# A helical minibinder against a Tubby C 2 family protein, one change at a time

We began with a minibinder of 83 residues that laid two helices across a loop-rich surface of its target, a Tubby C 2 family protein from Eubacteriales.

The target: MKLYFKQKVLSFTQSANIFDEFGNIMFTAEKELLSFGRRMHIYDNMNNEVGFVQQRLMHFMPRFSVYINGQYIADVVREFTLFKHNYHIEGLNWKIDGDFFAHDYRITCGGQYIASIHKHWMTWGDSFEIDIAYQQDTVMALAVIIAIDCVIDQSQN

The starting binder: DLAQPRRDLAKLMELLRVQYRISKLSAAIKSGRAKGRERELARLKRKATRLFKEQQPAYKRGKAAYRRAEASGNGSSSRRRRQ

Here is the predicted structure of the unmutated complex.
């Protein structure tokens, strides 16, 4: 499955549409306003909340909990490293590797390909292409990518 | 009372910003878009090294505090199980 995420920041909405290759909206990601820490909601194309990403406070390194259909699944954790910007997942046997600031990385489980993200140019402008190997992993892969993007966004200022 | 946690967060955010700049500048140098900026990259790496060393105590404190909270057990959610 291929999904596309536009590289566009709207200052007061802070939301993103996630498209298929035909330009149909398949998901939306929305930031909660007026919250402590970053809280992101993932809705499907029928406006059902299918995922939730919440920053955990009281940790030295950024840590985001991922919920799928209201159930806690895993944490995405920024590693304390000297030069690299690395992440790991606690609660799943998923590994993340690549260039996170370039939005060019992949997710594997025991060597098996799960998902990847990379820059992609579309007729409607610059975007990121998310490739997902298995349909059942779609929302979890999106949640991981969104969690990492939250940390990257916090690092740019 | 909150001065230490605020100072620790500010220093962590500075390290993350420096790491972001290192990544961007390194990519630009490799692509040829930033020729002649290798000395700036070296300066940023030295800054990151300094910040990383300074953050080690705060990182260890944060891990210890998390381990204590986890070891105390959150009995409240266990007590609310009905079965």
């Amino acid at each position: 499955m291929k999904l596309y995420f536009k590289q566009k920041v709207l200052s007061f909405t802070q939301s993103a549409n996630i498209f298929d290759e035909f330009g149909n909206i398949m998901f939306t990601a929305e930031k909660e306003l007026l919250s402590f820490g970053r809280r992101m909601h993932i809705y499907d194309n029928m406006n059902n909340e299918v995922g939730f990403v919440q920053q955990r406070l009281m940790h030295f390194m950024p840590r985001f909990s991922v919920y799928i259909n209201g159930q806690y699944i895993a944490d995405v954790v920024r590693e304390f490293t000297l030069f690299k910007h690395n992440y790991h997942i606690e609660g799943l046997n998923w590994k993340i590797d690549g260039d996170f600031f370039a939005h060019d990385y992949r997710i594997t489980c025991g060597g098996q390909y799960i998902a990847s993200i990379h820059k992609h140019w579309m007729t409607w402008g610059d975007s990121f292409e998310i490739d997902i190997a298995y349909q059942q992993d779609t929302v979890m892969a999106l949640a991981v990518i969104i969690a990492i993007d939250c940390v990257i966004d916090q690092s740019q200022n | 009372d909150l001065a230490q946690p605020r100072r620790d967060l500010a220093k962590l955010m500075e390290l993350l910003r420096v790491q972001y700049r290192i990544s961007k500048l390194s990519a630009a140098i490799k692509s040829g878009r930033a020729k002649g900026r290798e000395r700036e990259l070296a300066r940023l790496k030295r800054k990151a090294t300094r910040l990383f060393k300074e953050q080690q105590p705060a990182y260890k404190r944060g891990k210890a505090a998390y381990r204590r909270a986890e070891a105390s057990g959150n009995g409240s959610s266990s007590r609310r199980r009905r079965q």

On the binder's first helix, Leu12 rested against the target's Phe60 and Met61, while Met13 and Arg17 met the target's C-terminal end. Binder Gln19 hydrogen-bonded to target Arg78 and the backbone of Thr81 and Leu82, and binder Tyr20 and Ser23 lay against target Phe101. The second helix ran along the target's loop from Phe80 to Phe83 and continued to the loop carrying His59 and Phe60.

Every structure here was modelled, and every verdict on binding was predicted from those models rather than measured. Each mutant was compared with its parent, the best design up to that point.

## 1. Leu9Gln

Leu9Gln, on the first helix, was predicted to improve binding. The leucine had made no lasting contact with the target, whereas glutamine hydrogen-bonded to the backbone of target Phe60. Loops often leave backbone groups available to an amide side chain, and using one probably accounted for the gain. This mutant became the parent.

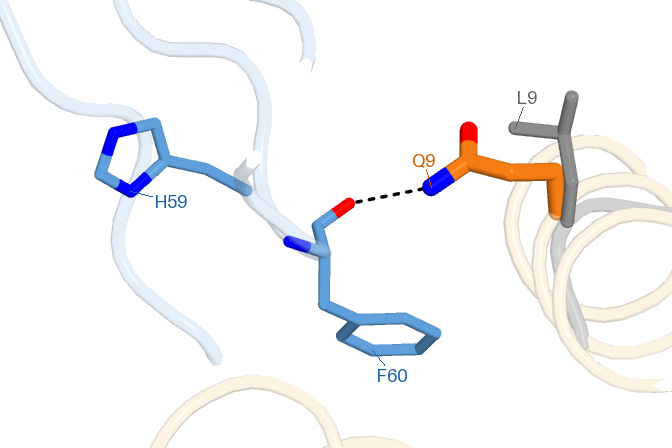
Leu9Gln beside target His59 and Phe60, with the old side chain in gray, the new one in orange and target residues in blue. Throughout, dashed lines are the polar contacts of just the one model drawn; the discussion ignores those that don't recur across predictions.

## 2. Asp8Glu

Asp8Glu was predicted to be neutral. In the parent, the aspartate lay against target Phe60, a ring that the longer glutamate only grazed. The binder also shifted, bringing its Leu16 onto target Pro62, so a loss and a gain may have cancelled. Asp8 stayed.

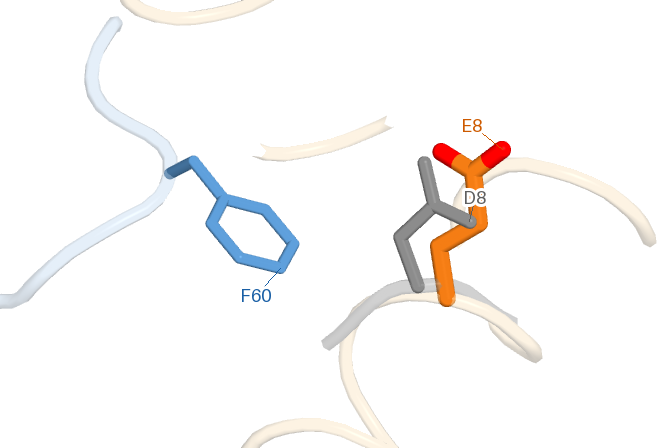
Asp8Glu next to target Phe60.

## 3. Ser23Asn

With Ser23Asn, the modelled interaction stayed about as strong. Both small polar side chains rested on target Phe101. The binder moved, setting its Leu2 against target Met58 and its Leu16 against target Pro62, but the added contacts brought no clear advantage, and the change was not kept.

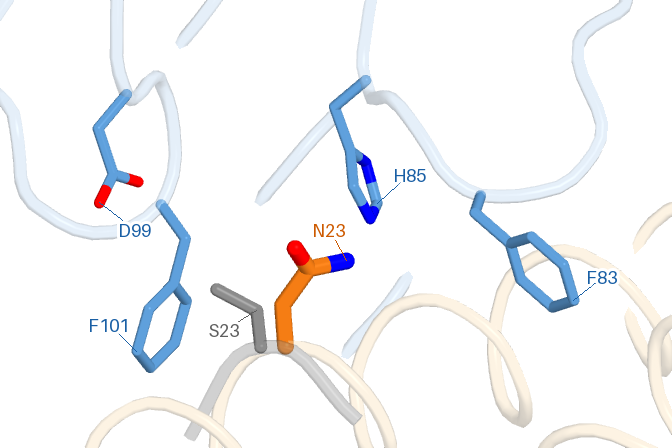
Ser23Asn among target Phe83, His85, Asp99 and Phe101.

## 4. Phe52Val

On the second helix, Phe52Val was computed to be unfavorable. The phenylalanine had spanned target Phe80, Thr81 and Leu82, and valine no longer reached Thr81. A small branched side chain presumably covered this greasy loop less well than a broad ring. New contacts elsewhere, including binder Leu15 on target Phe80, did not compensate, and Phe52 remained.

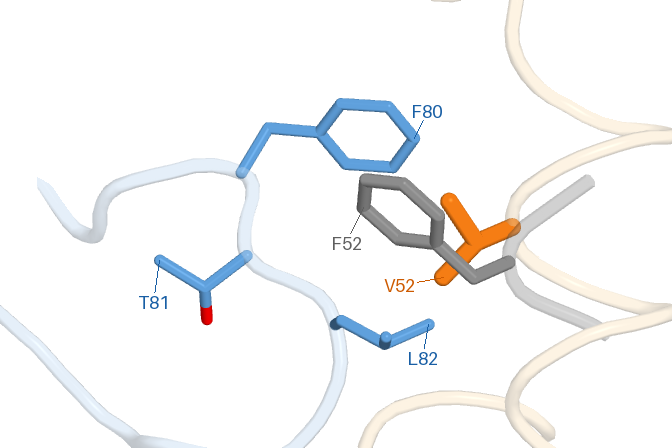
Phe52Val against target Phe80, Thr81 and Leu82.

## 5. Tyr66Asp

The predicted effect of Tyr66Asp was positive. Farther along the second helix, the tyrosine had simply leaned on target His59, and aspartate formed a hydrogen bond with it. A carboxylate is a good acceptor for a histidine's ring NH, which likely made it the better partner. The parent now carried Leu9Gln + Tyr66Asp.

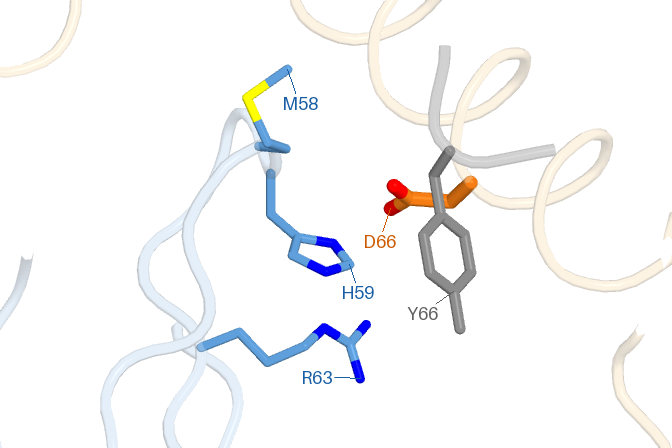
Tyr66Asp with target Met58, His59 and Arg63.

## 6. Ala58Ile

Ala58Ile was predicted to be strongly deleterious. Isoleucine touched target Phe60, as alanine had, but binder Gln9 lost its hydrogen bond to that residue's backbone, and binder Gln55 lost contact with it too. The bulkier side chain seems to have crowded Phe60 and disturbed its fit against both helices. The alanine was retained.

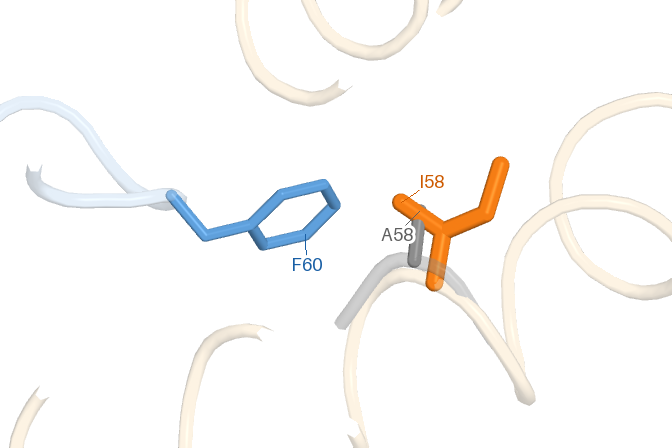
Ala58Ile facing target Phe60.

## 7. Arg80Lys

Arg80Lys, in the binder's tail, made little difference to predicted binding. The arginine had only brushed target Tyr72, and lysine found no consistent partner. Elsewhere, binder Arg17 gained contact with target Ser155, while binder Glu70 came near the like charge of target Glu90. Swapping positive residues at so loose a contact probably mattered little, and the parent stood.

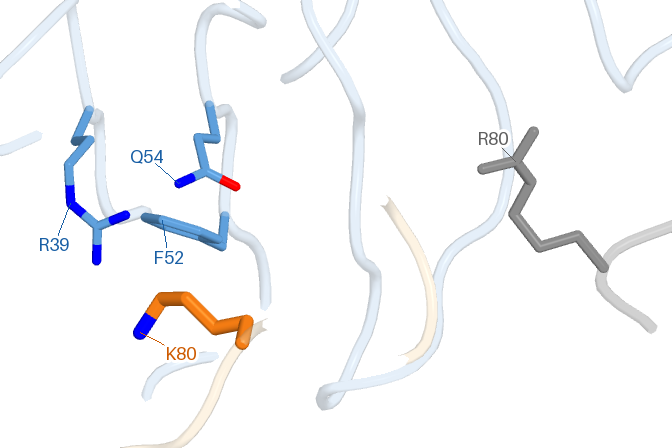
Arg80Lys, with the old binder laid onto the new pose and target Arg39, Phe52 and Gln54 drawn.

## 8. Asp66Asn

The modelled interaction got weaker with Asp66Asn. Asparagine still hydrogen-bonded to target His59, so the contacts alone did not explain the drop. These side chains are close in shape but differ in charge, which suggests that the negative charge mattered, perhaps by strengthening the bond to histidine. Asp66 was kept.

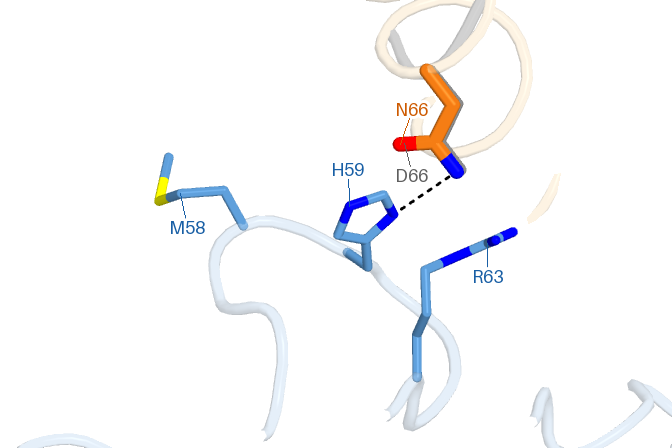
Asp66Asn near target Met58, His59 and Arg63.

## 9. Gln55Tyr

Gln55Tyr was computed to be about even with the parent. Glutamine had touched target Phe60 and Phe80, while tyrosine only skimmed Phe80. Binder Ala58 came away from target Phe60, and binder Asp66 lost its bond to target His59. In possible compensation, the binder's Leu12 and Leu15 settled on target Phe80, and its Leu16 on target Pro62. The change was not carried forward.

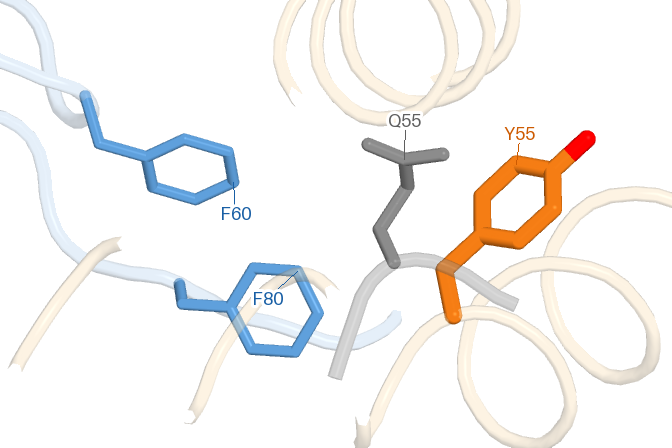
Gln55Tyr with target Phe60 and Phe80.

## 10. Gln55Arg

At the same position, Gln55Arg was predicted to impair binding. Arginine held on to target Phe80 but not Phe60, and binder Gln9 moved its hydrogen bond from the backbone of target Phe60 to that of His59. Tyrosine had also given up Phe60 without a net cost, so the likelier trouble was a positive charge in these hydrophobic surroundings. Gln55 stayed.

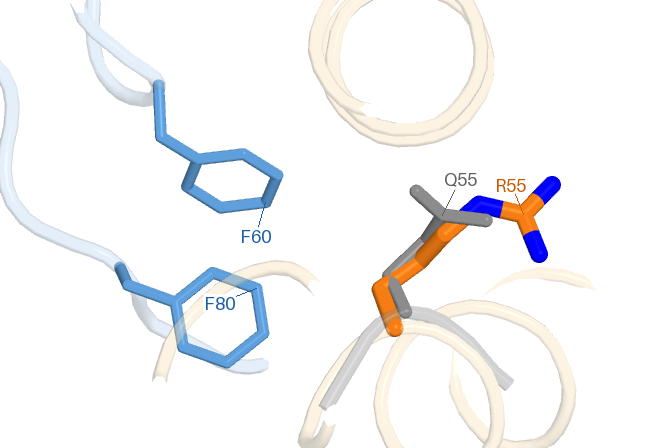
Gln55Arg alongside target Phe60 and Phe80.

## 11. Tyr59Arg

For Tyr59Arg, the predicted effect was negative. The tyrosine had nestled among target Phe60, Met61 and Phe80, bridging the two loops, and arginine made no stable contact at all. The binder shifted, and its Ala48 left target Phe83. A flexible, charged side chain was apparently a poor substitute for a ring in this nonpolar cluster, and the parent was unchanged.

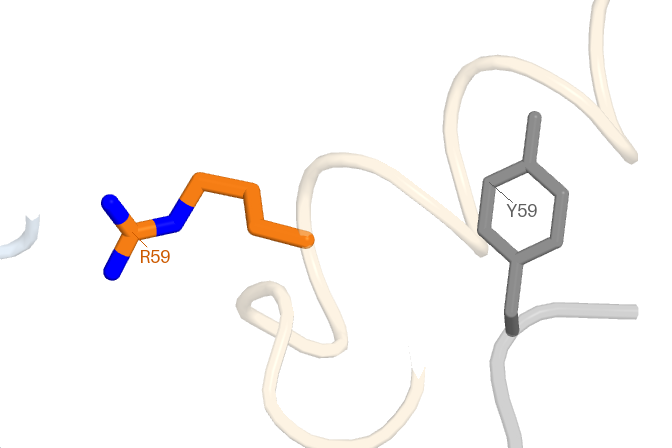
Tyr59Arg, with the old binder laid onto the new pose and no target residue close enough to be drawn.

## 12. Gln9Met

Gln9Met made the modelled interaction much weaker. Methionine is about as long as glutamine but lacks the amide, and the hydrogen bond to the backbone of target Phe60 gave way to glancing contact with His59 and Phe60. The binder moved, and its Tyr59 lost target Met61. Taken with the original leucine, this pointed to hydrogen bonding as the value of Gln9, which was retained.

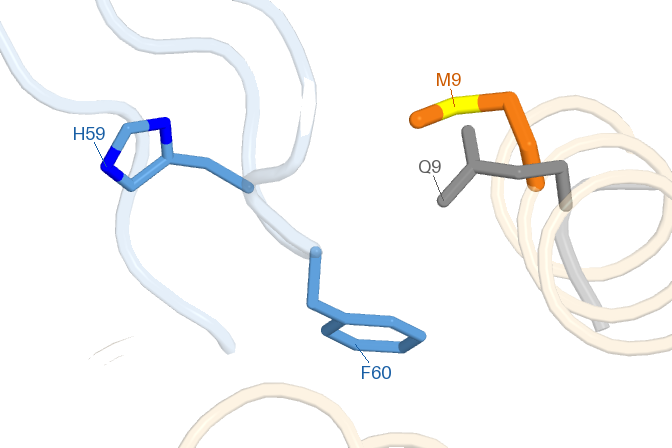
Gln9Met beside target His59 and Phe60.

## 13. Met13Glu

Met13Glu was predicted to be deleterious. The methionine had lain against target Gln154, whereas glutamate found nothing to hold, and binder Gln55 also slipped off target Phe60. A carboxylate is costly to withdraw from water, which may be why it failed to take over methionine's packing. Met13 remained.

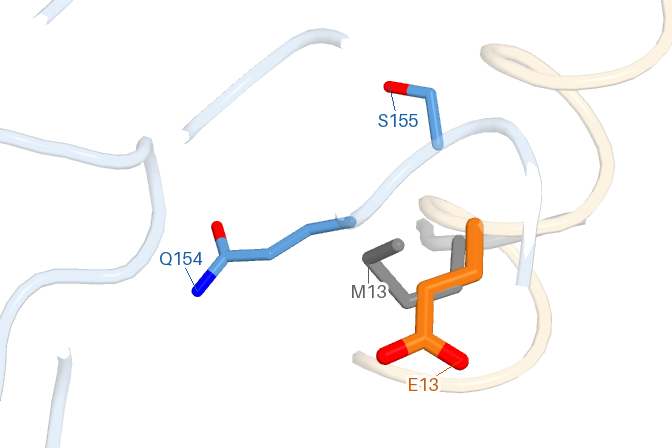
Met13Glu near target Gln154 and Ser155.

## 14. Arg17Asn

The predicted effect of Arg17Asn was negligible. In this parent, the arginine rested against Asn157, the target's last residue. The shorter asparagine instead hydrogen-bonded to the backbone of target Ser155 and Gln156. One way of engaging the chain end appeared to be as good as the other, so a positive charge seemed dispensable. The parent kept Arg17.

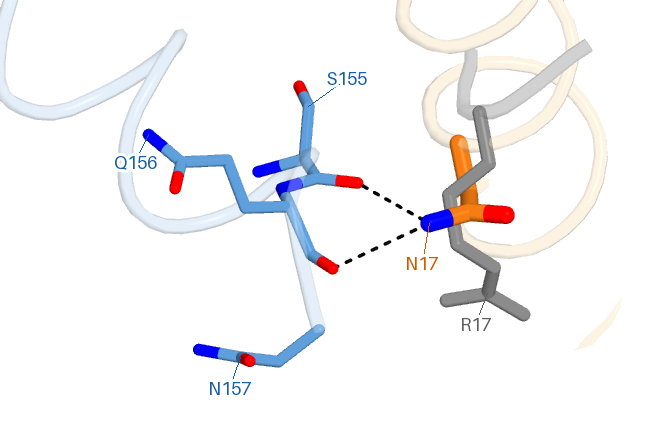
Arg17Asn with target Ser155, Gln156 and Asn157.

## 15. Tyr59Met

Tyr59Met was computed to be unfavorable. Methionine reached target Phe80 but neither Phe60 nor Met61, and binder Gln55 and Ala58 lost their packing as well. Fresh contacts from the first helix to target Phe80 and Phe101 did not make up for it. With both arginine and methionine falling short, the breadth of the aromatic ring looked important, and Tyr59 stayed.

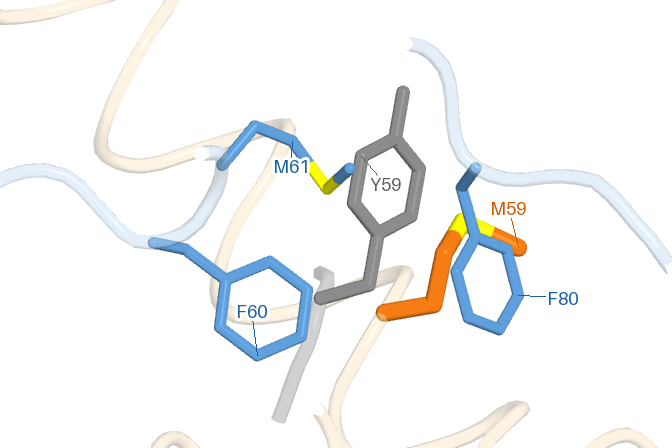
Tyr59Met among target Phe60, Met61 and Phe80.

## 16. Phe52Gln

Phe52Gln was predicted to impair binding severely. Like valine, glutamine touched target Phe80 and Leu82 and missed Thr81, and this time binder Gln55 also lost target Phe60. The heavier penalty plausibly came from both removing the ring and placing a polar amide against hydrophobic side chains. The mutant was set aside.

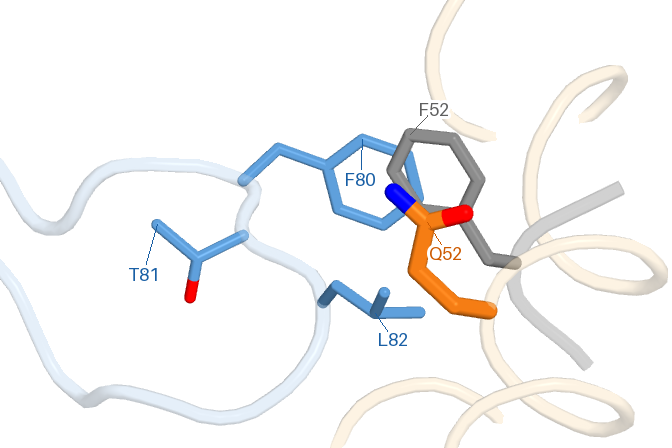
Phe52Gln against target Phe80, Thr81 and Leu82.

## 17. Arg17Leu

Arg17Leu had a negative predicted effect. Leucine gave up arginine's contact with target Asn157 and made only faint contact with Ser155 and Gln156. Since asparagine had been tolerated, this end of the target probably suited a polar partner better than a purely hydrocarbon one. Arg17 again remained.

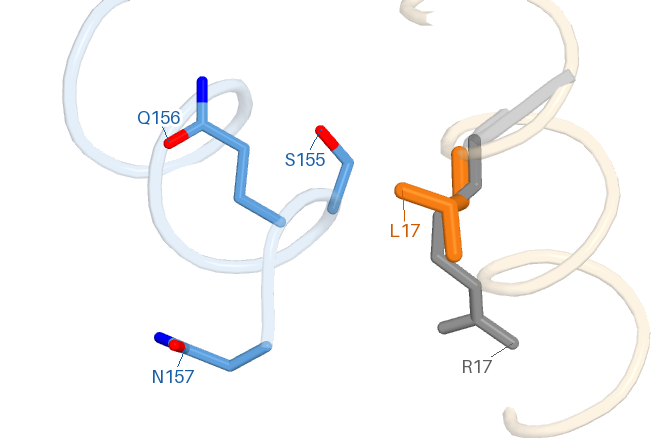
Arg17Leu near target Ser155, Gln156 and Asn157.

## 18. Pro5Leu

With Pro5Leu, the modelled interaction got stronger. The proline, early in the first helix, had no regular partner, but leucine packed against target Met58, and binder Leu2 joined it there. Binder Gln9 traded its bond to target Phe60 for bonds to the backbone of Leu57 and His59, while binder Gln55 left Phe60. The new hydrophobic contact probably helped, and removing a proline may also have steadied the helix. This mutant became the parent.

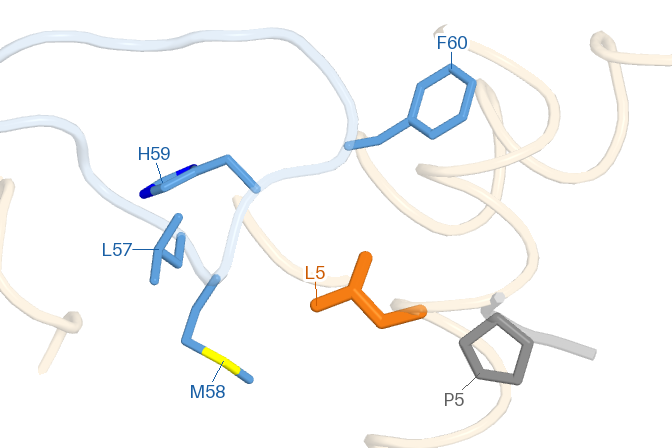
Pro5Leu with target Leu57, Met58, His59 and Phe60.

## 19. Leu16Tyr

Leu16Tyr was computed to be highly unfavorable. In the parent, the leucine sat on target Pro62. Tyrosine kept that contact and reached target Arg78, and binder Asp66 gained contacts with target His59 and Phe60. However, the binder's Gln9, Met13 and Ala58 parted from target Leu57, Gln154 and Phe60, respectively. The larger ring may have pried the interface out of its fit, and Leu16 was kept.

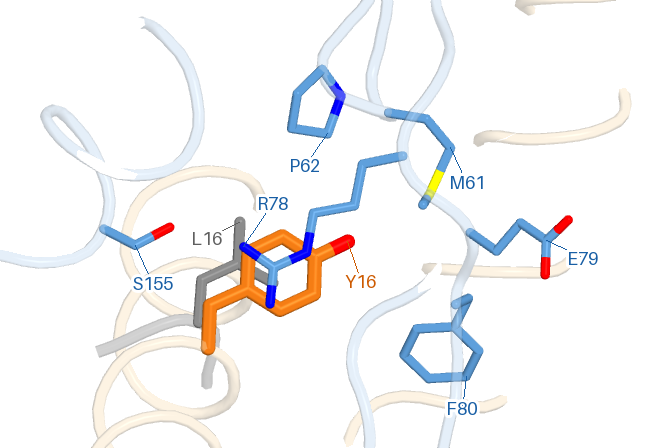
Leu16Tyr among target Met61, Pro62, Arg78, Glu79, Phe80 and Ser155.

## The final design and what the target wants

The best design overall was Pro5Leu + Leu9Gln + Tyr66Asp. It was predicted to bind far better than the starting design, and its interface was modelled with confidence.

Its sequence: DLAQLRRDQAKLMELLRVQYRISKLSAAIKSGRAKGRERELARLKRKATRLFKEQQPAYKRGKAADRRAEASGNGSSSRRRRQ

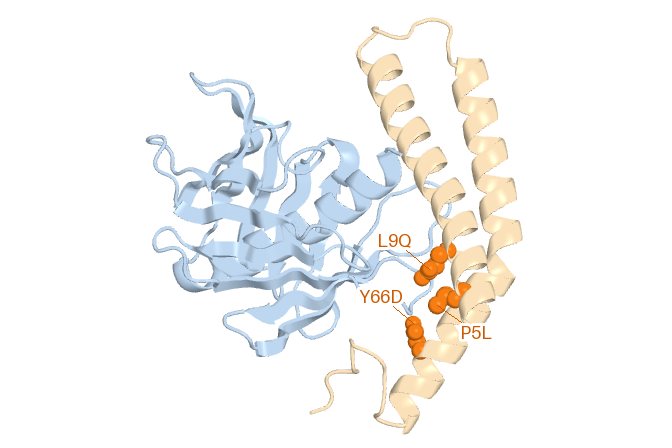
The whole final complex, with the target in pale blue, the binder in pale orange and the side chains that differ from the start as orange spheres.

So what did this target want from a binder? All the retained changes faced its loop from Leu57 to Pro62. There the predictions favored a hydrophobic leucine at binder position 5 for target Met58, a glutamine at 9 to hydrogen-bond with the loop's backbone, and a negatively charged aspartate at 66 for target His59.

In the middle of the interface, they favored aromatic rings on the binder: Phe52 across target Phe80 to Leu82, and Tyr59 against target Phe60 and Phe80. Around these, they preferred a small alanine at binder position 58, a moderately sized leucine at 16, methionine over glutamate at 13, and a polar residue at 17. Binder Gln19, with its hydrogen bonds, and Tyr20, against target Phe101, Ile152 and Gln156, also sat in the interface, but neither was varied.

The predictions argued against extra bulk at binder positions 16 and 58, losing the rings at 52 and 59, nonpolar side chains at 9 and 17, and glutamate at 13 or arginine at 55. Overall, they favored a binder that covered the target's hydrophobic loops without crowding them and offered polar partners to the backbone and histidine alongside.